# Editing a minibinder against a putative MmcQ/YjbR DNA-binding protein

The target is a putative DNA-binding protein of the MmcQ/YjbR family, from the Bacteroidota/Chlorobiota group.

Target sequence: MSVEEIQNICRQLPTVTEDIKWGHDLVFSVGEKMFCVVGLDQSPTTASFKVRDDEFEEISNSPGFKPAPYVARYKWVLIEDVNKMKKADWEKYLLQSYELVKNKLPLKVRK

Starting binder: QPQLPKNPRGIIRELRRMARRYYRLERQGKPSAEDARIELRNALLAVQELDDPALAARVMRAVDSQ

Every structure and binding outcome described here is a computational prediction, not a measurement.

## L15I+I38E

What do L15I in helix 1 and I38E in helix 2 do? Predicted binding is improved, and this becomes the parent sequence. Binder position 38 trades packing against target Gln42 for a salt bridge with target Lys66, while position 15 makes no lasting contact either way. The charge pair may explain the gain, though neither edit is tested alone.

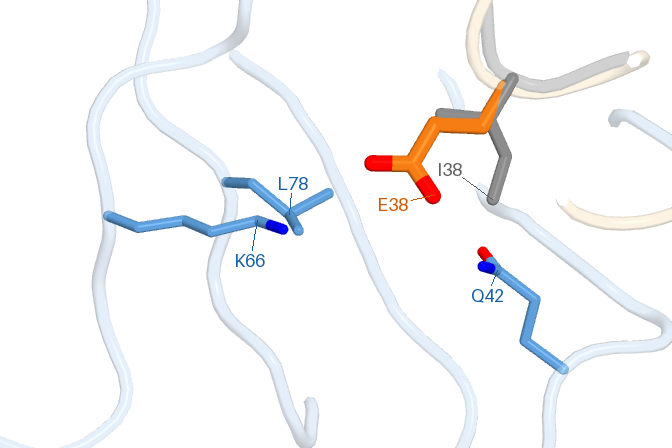
I38E with target Gln42, Lys66 and Leu78, showing the old side chain in gray, the new in orange and target residues in blue. Dashes in these pictures mark polar contacts in a single prediction; the text counts only contacts that most of the models share.

## Q1Y+A43S+A46V

How does Q1Y in the N-terminal loop fare with A43S+A46V in helix 2? The modelled interaction gets weaker. Binder position 1 moves from target Ala72 to Pro69 and Tyr70, but Ser43 makes no stable contact and Val46 leaves target Tyr70 for Val71 and Tyr74. Binder Leu4, Met18 and Glu39 also lose contacts with Tyr70, suggesting a disturbed fit around that ring.

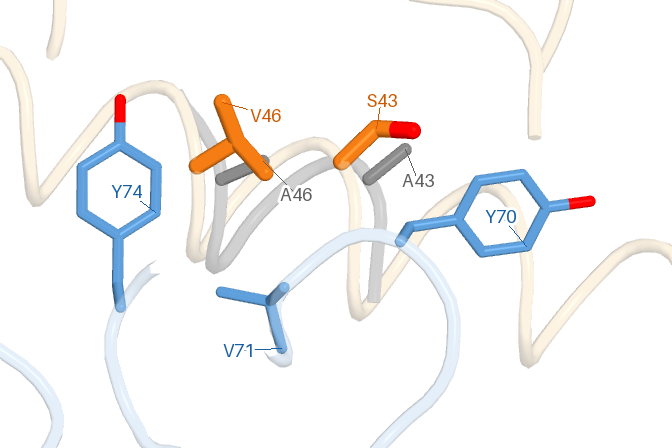
A46V+A43S with target Tyr70, Val71 and Tyr74.

## L4N+L45V

What if two leucines change, through L4N+L45V? Predicted binding is greatly reduced. In the binder's loop, polar Asn4 gives up leucine's contact with target Tyr70. In helix 2, the shorter Val45 still meets target Val71 and Trp76 but misses Met34. Lost hydrophobic packing at either site could be responsible.

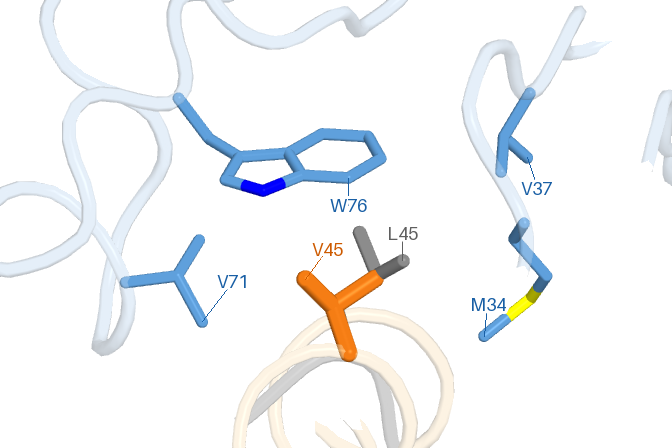
L45V with target Met34, Val37, Val71 and Trp76.

## E38P+R41N

What follows from E38P+R41N in helix 2? The result is a weaker modelled interaction. Binder Pro38 loses the salt bridge to target Lys66, while Asn41 keeps target Trp22 but loses arginine's packing against Val37 and its bridge to Asp25. Proline may also strain the helix, since it lacks a backbone NH.

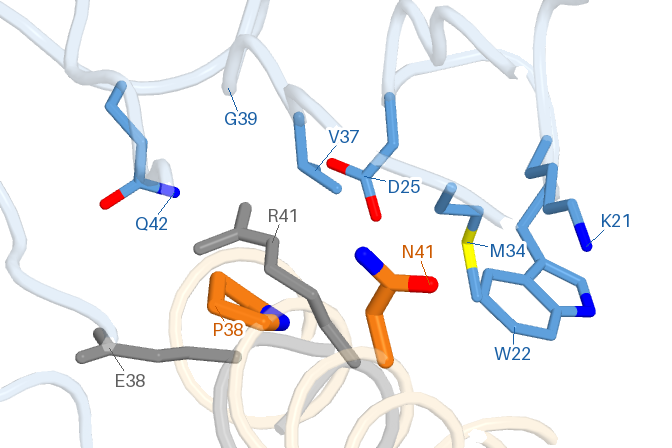
R41N+E38P with target Lys21, Trp22, Asp25, Met34, Val37, Gly39 and Gln42.

## L40F+A46K

How about L40F+A46K, on the same helix? These edits reduce predicted binding. Binder Phe40 rests against target Trp22, which leucine only grazed, but Lys46 shifts from target Tyr70 to Tyr74, and binder Leu45 loses target Val71. As with valine, a side chain larger than alanine may fit poorly at position 46.

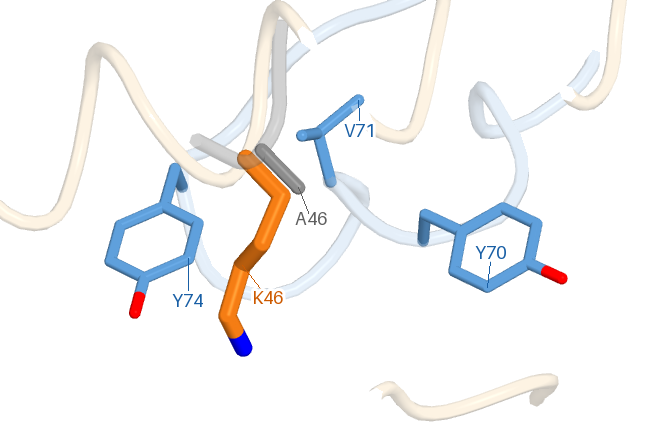
A46K with target Tyr70, Val71 and Tyr74.

## A46Q+D51Y

What happens when A46Q joins D51Y, in the loop after helix 2? The modelled interaction gets much weaker. Binder Tyr51 cannot replace aspartate's salt bridges to target Lys33 and Lys104. Binder Gln46 only brushes target Tyr70, which again loses its contacts with binder Leu4, Met18 and Glu39. Both charge pairing and packing may contribute.

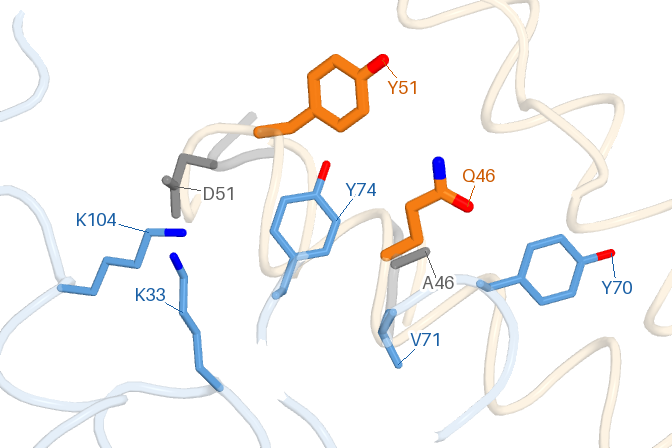
A46Q+D51Y with target Lys33, Tyr70, Val71, Tyr74 and Lys104.

## Q1M+P2E+D51P

Where do the loop edits Q1M+P2E+D51P lead? Predicted binding is sharply reduced. Binder position 1 exchanges packing against target Ala72 for a backbone hydrogen bond to Tyr70, and Glu2 retains proline's contacts with target Pro69 and Tyr70. Binder Pro51 loses the bridges to target Lys33 and Lys104, which again suggests that the acid matters.

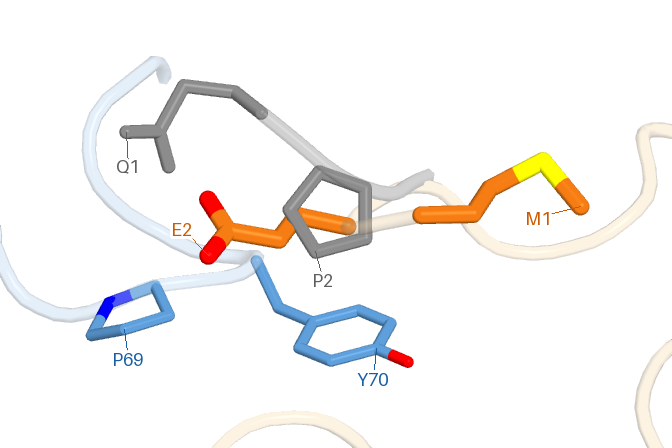
Q1M+P2E with target Pro69 and Tyr70, the old binder overlaid on the new pose.

## Y22R+E34Q

What comes of Y22R in helix 1 with E34Q in helix 2? The modelled interaction weakens. Binder Gln34 replaces a like-charge approach to target Asp41 with a hydrogen bond to its backbone. However, binder Arg22 loses tyrosine's packing against target Trp22 and the hydrogen bond to that residue's backbone, which plausibly outweighs any relief.

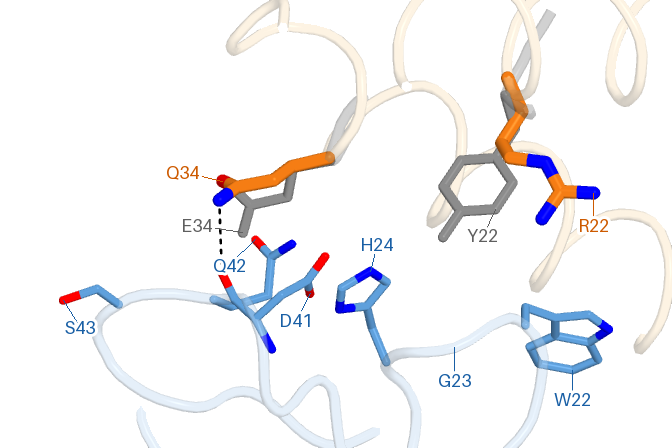
E34Q+Y22R with target Trp22, Gly23, His24, Asp41, Gln42 and Ser43.

## Q3R+N42F

How does Q3R in the loop fare with N42F in helix 2? Predicted binding is improved, and both edits enter the parent sequence. Binder Asn42 lay against target Pro69 and Tyr70; Phe42 also reaches target Ser48, Ala68 and Leu78. Binder Arg3 brings a like charge near target Arg73, so the ring covering a largely nonpolar patch is the likelier source of the gain.

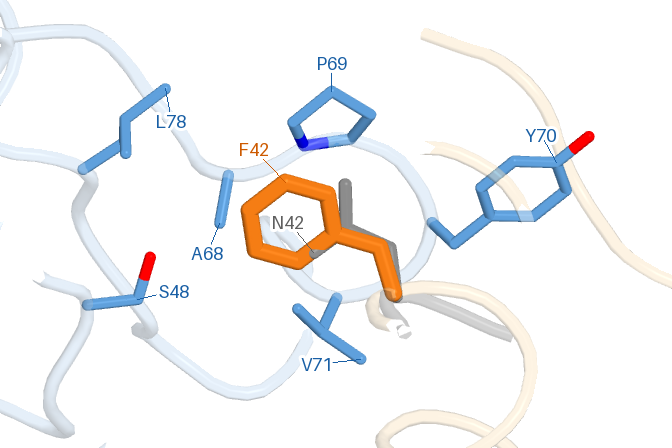
N42F with target Ser48, Ala68, Pro69, Tyr70, Val71 and Leu78.

## E34A+L40F+E49D

What does E34A+L40F+E49D do along helix 2? It makes the modelled interaction much weaker. Binder Ala34 loses target Gln42, while position 40 meets target Trp22 either way. Binder Asp49 keeps target Lys50, Tyr74 and Trp76, but both it and binder Asp51 lose their bridges to target Lys104. Reach may therefore matter as well as charge at position 49.

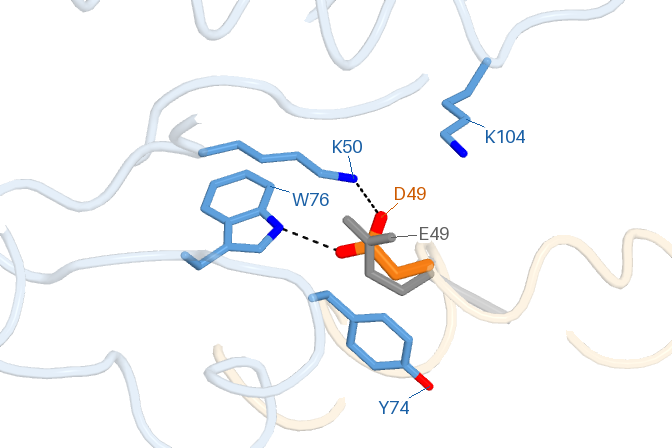
E49D with target Lys50, Tyr74, Trp76 and Lys104.

## Y22H+L40V

What about Y22H+L40V, in helices 1 and 2? Predicted binding is reduced. Binder Val40 maintains contact with target Trp22, but His22 hardly reaches it and loses the hydrogen bond to its backbone. Binder Arg37 also loses its bridge to target Asp25. The smaller ring seems an inadequate substitute for tyrosine.

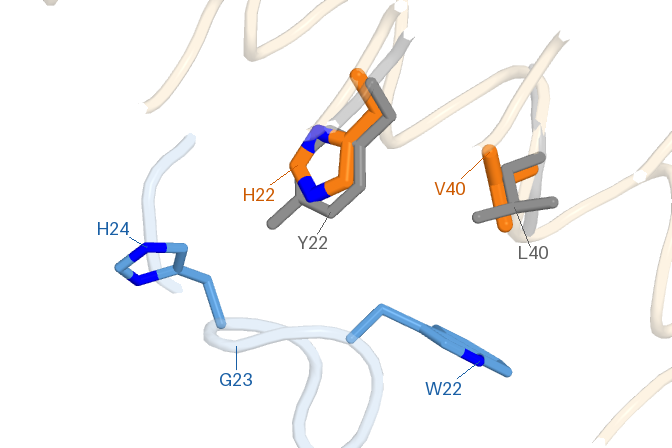
Y22H+L40V with target Trp22, Gly23 and His24.

## Y22Q+L44G+E49Y

How do the same helices respond to Y22Q+L44G+E49Y? A much weaker modelled interaction results. Binder Gln22 and Gly44 both give up packing against target Trp22, and glycine may loosen the helix. Binder Tyr49 still hydrogen-bonds to target Trp76 and adds Val71, but forfeits the salt bridges to Lys50 and Lys104. These losses cannot be separated.

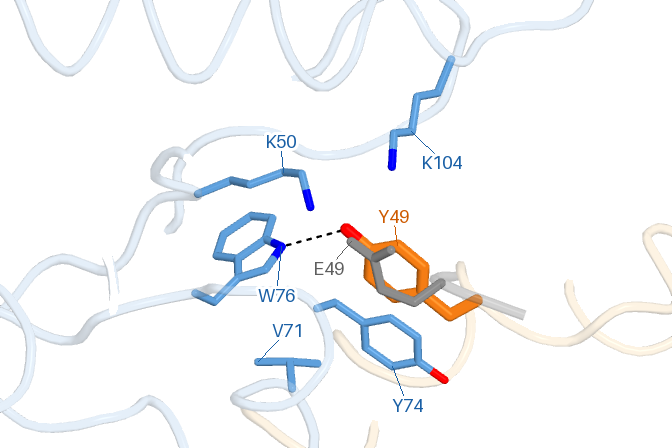
E49Y with target Lys50, Val71, Tyr74, Trp76 and Lys104.

## R37Q+F42I

What is the effect of R37Q+F42I in helix 2? Predicted binding is greatly reduced. Binder Gln37 offers hydrogen bonds where arginine packed against target Trp22 and His24 and formed a salt bridge with Asp25. Binder Ile42 keeps target Pro69 and Tyr70 but loses Ser48, Ala68 and Leu78, apparently lacking the ring's span.

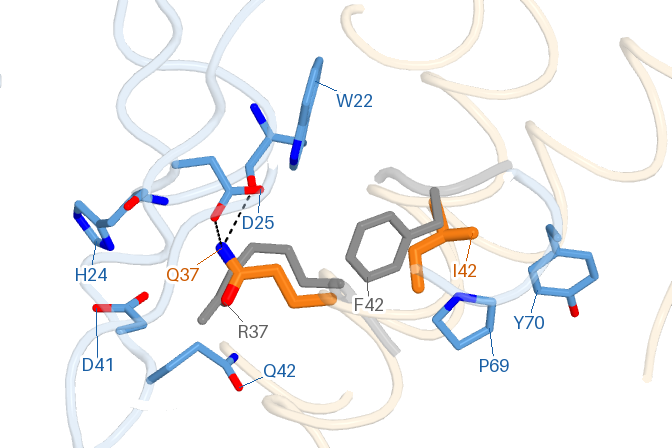
F42I+R37Q with target Trp22, His24, Asp25, Asp41, Gln42, Pro69 and Tyr70.

## F42K+Q48V+E49Y

What if helix 2 carries F42K+Q48V+E49Y? The modelled interaction gets far weaker. The binder cannot be placed reliably, so no new contacts can explain the result. The edits remove binder Phe42's ring, Gln48's hydrogen bond to the backbone of target Met34, and Glu49's charge, any of which could matter.

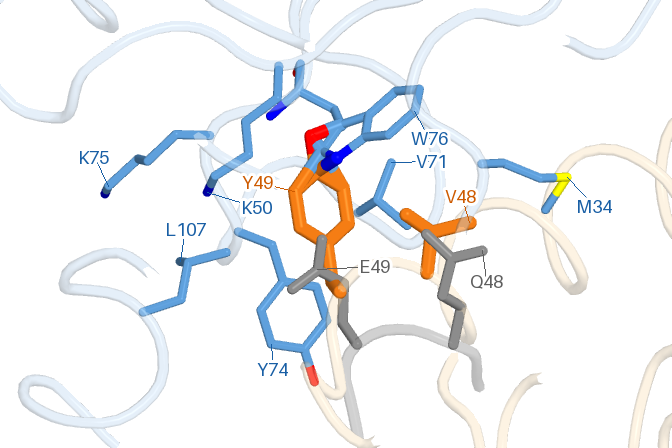
E49Y+Q48V with target Met34, Lys50, Val71, Tyr74, Lys75, Trp76 and Leu107.

## E14Y+E34V+E39M

What comes of E14Y in helix 1 with E34V+E39M in helix 2? The modelled interaction gets stronger, and all three edits join the parent sequence. Binder Glu14 had no lasting contact, whereas Tyr14 packs against and hydrogen-bonds to target Tyr70. Binder Met39 trades glutamate's Tyr70 contacts for target Pro69, Val34 keeps target Gln42, and binder Ala43 now meets Tyr70. A snugger enclosure of this target loop may explain the shared gain.

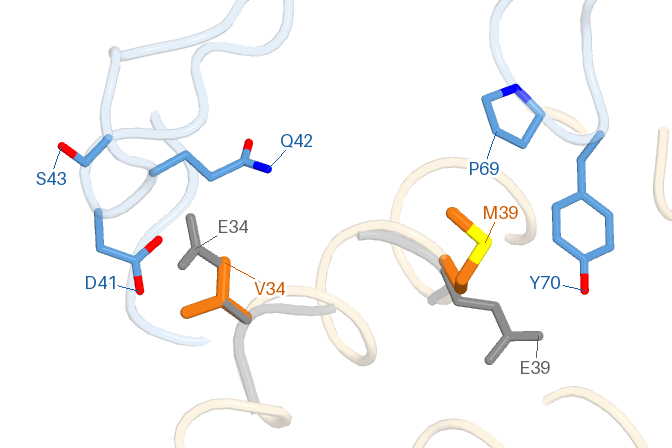
E34V+E39M with target Asp41, Gln42, Ser43, Pro69 and Tyr70.

## F42I+A43I

How do the neighboring helix 2 edits F42I+A43I fare? Predicted binding is sharply reduced. Binder Ile42 again loses target Ser48, Ala68 and Leu78, and Ile43 lacks alanine's contact with target Tyr70. Binder Pro2 and Met39 leave target Pro69, and binder Met18 leaves Tyr70, suggesting a poorer fit around the whole loop.

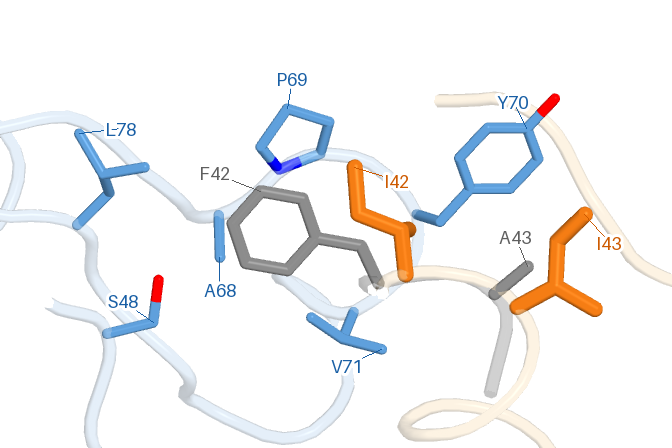
F42I+A43I with target Ser48, Ala68, Pro69, Tyr70, Val71 and Leu78.

## Q3R+E14Y+L15I+E34V+I38E+E39M+N42F

The best design carries these seven edits. Its predicted binding is greatly improved over the start, and its interface is modelled with confidence.

Final binder: QPRLPKNPRGIIRYIRRMARRYYRLERQGKPSAVDAREMLRFALLAVQELDDPALAARVMRAVDSQ

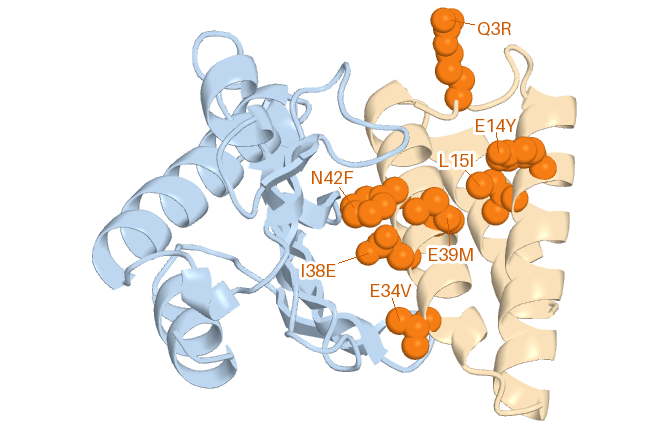
The final complex, with the target in pale blue, the binder in pale orange and side chains that differ from the start as orange spheres.

## What this target wants from a binder

Because edits always come in groups, preferences at single positions are inferences. Around target Pro69 and Tyr70, the predictions favor an aromatic and nonpolar enclosure: binder Phe42 and Tyr14, supported by Pro2, Leu4, Met18 and Met39, with small alanines at 43 and 46.

Around target Trp22 and Asp25, they favor binder Tyr22 for packing and hydrogen bonding, Leu44 for nonpolar contact, and the long, positive Arg37 and Arg41. Binder Leu45 and Gln48 cover target Met34, while acidic Glu49 and Asp51 pair with the target's Lys33, Lys50 and Lys104 patch. Binder Glu38 is less clear-cut, since it ends up hydrogen-bonded to target Gln42 instead of bridging to Lys66.

The predictions argue against enlarging binder Ala43 or Ala46, replacing Tyr22 or Phe42, shrinking Leu4, Leu44 or Leu45, shortening Glu49, removing the charges at 37, 41, 49 or 51, and putting proline or glycine into helix 2.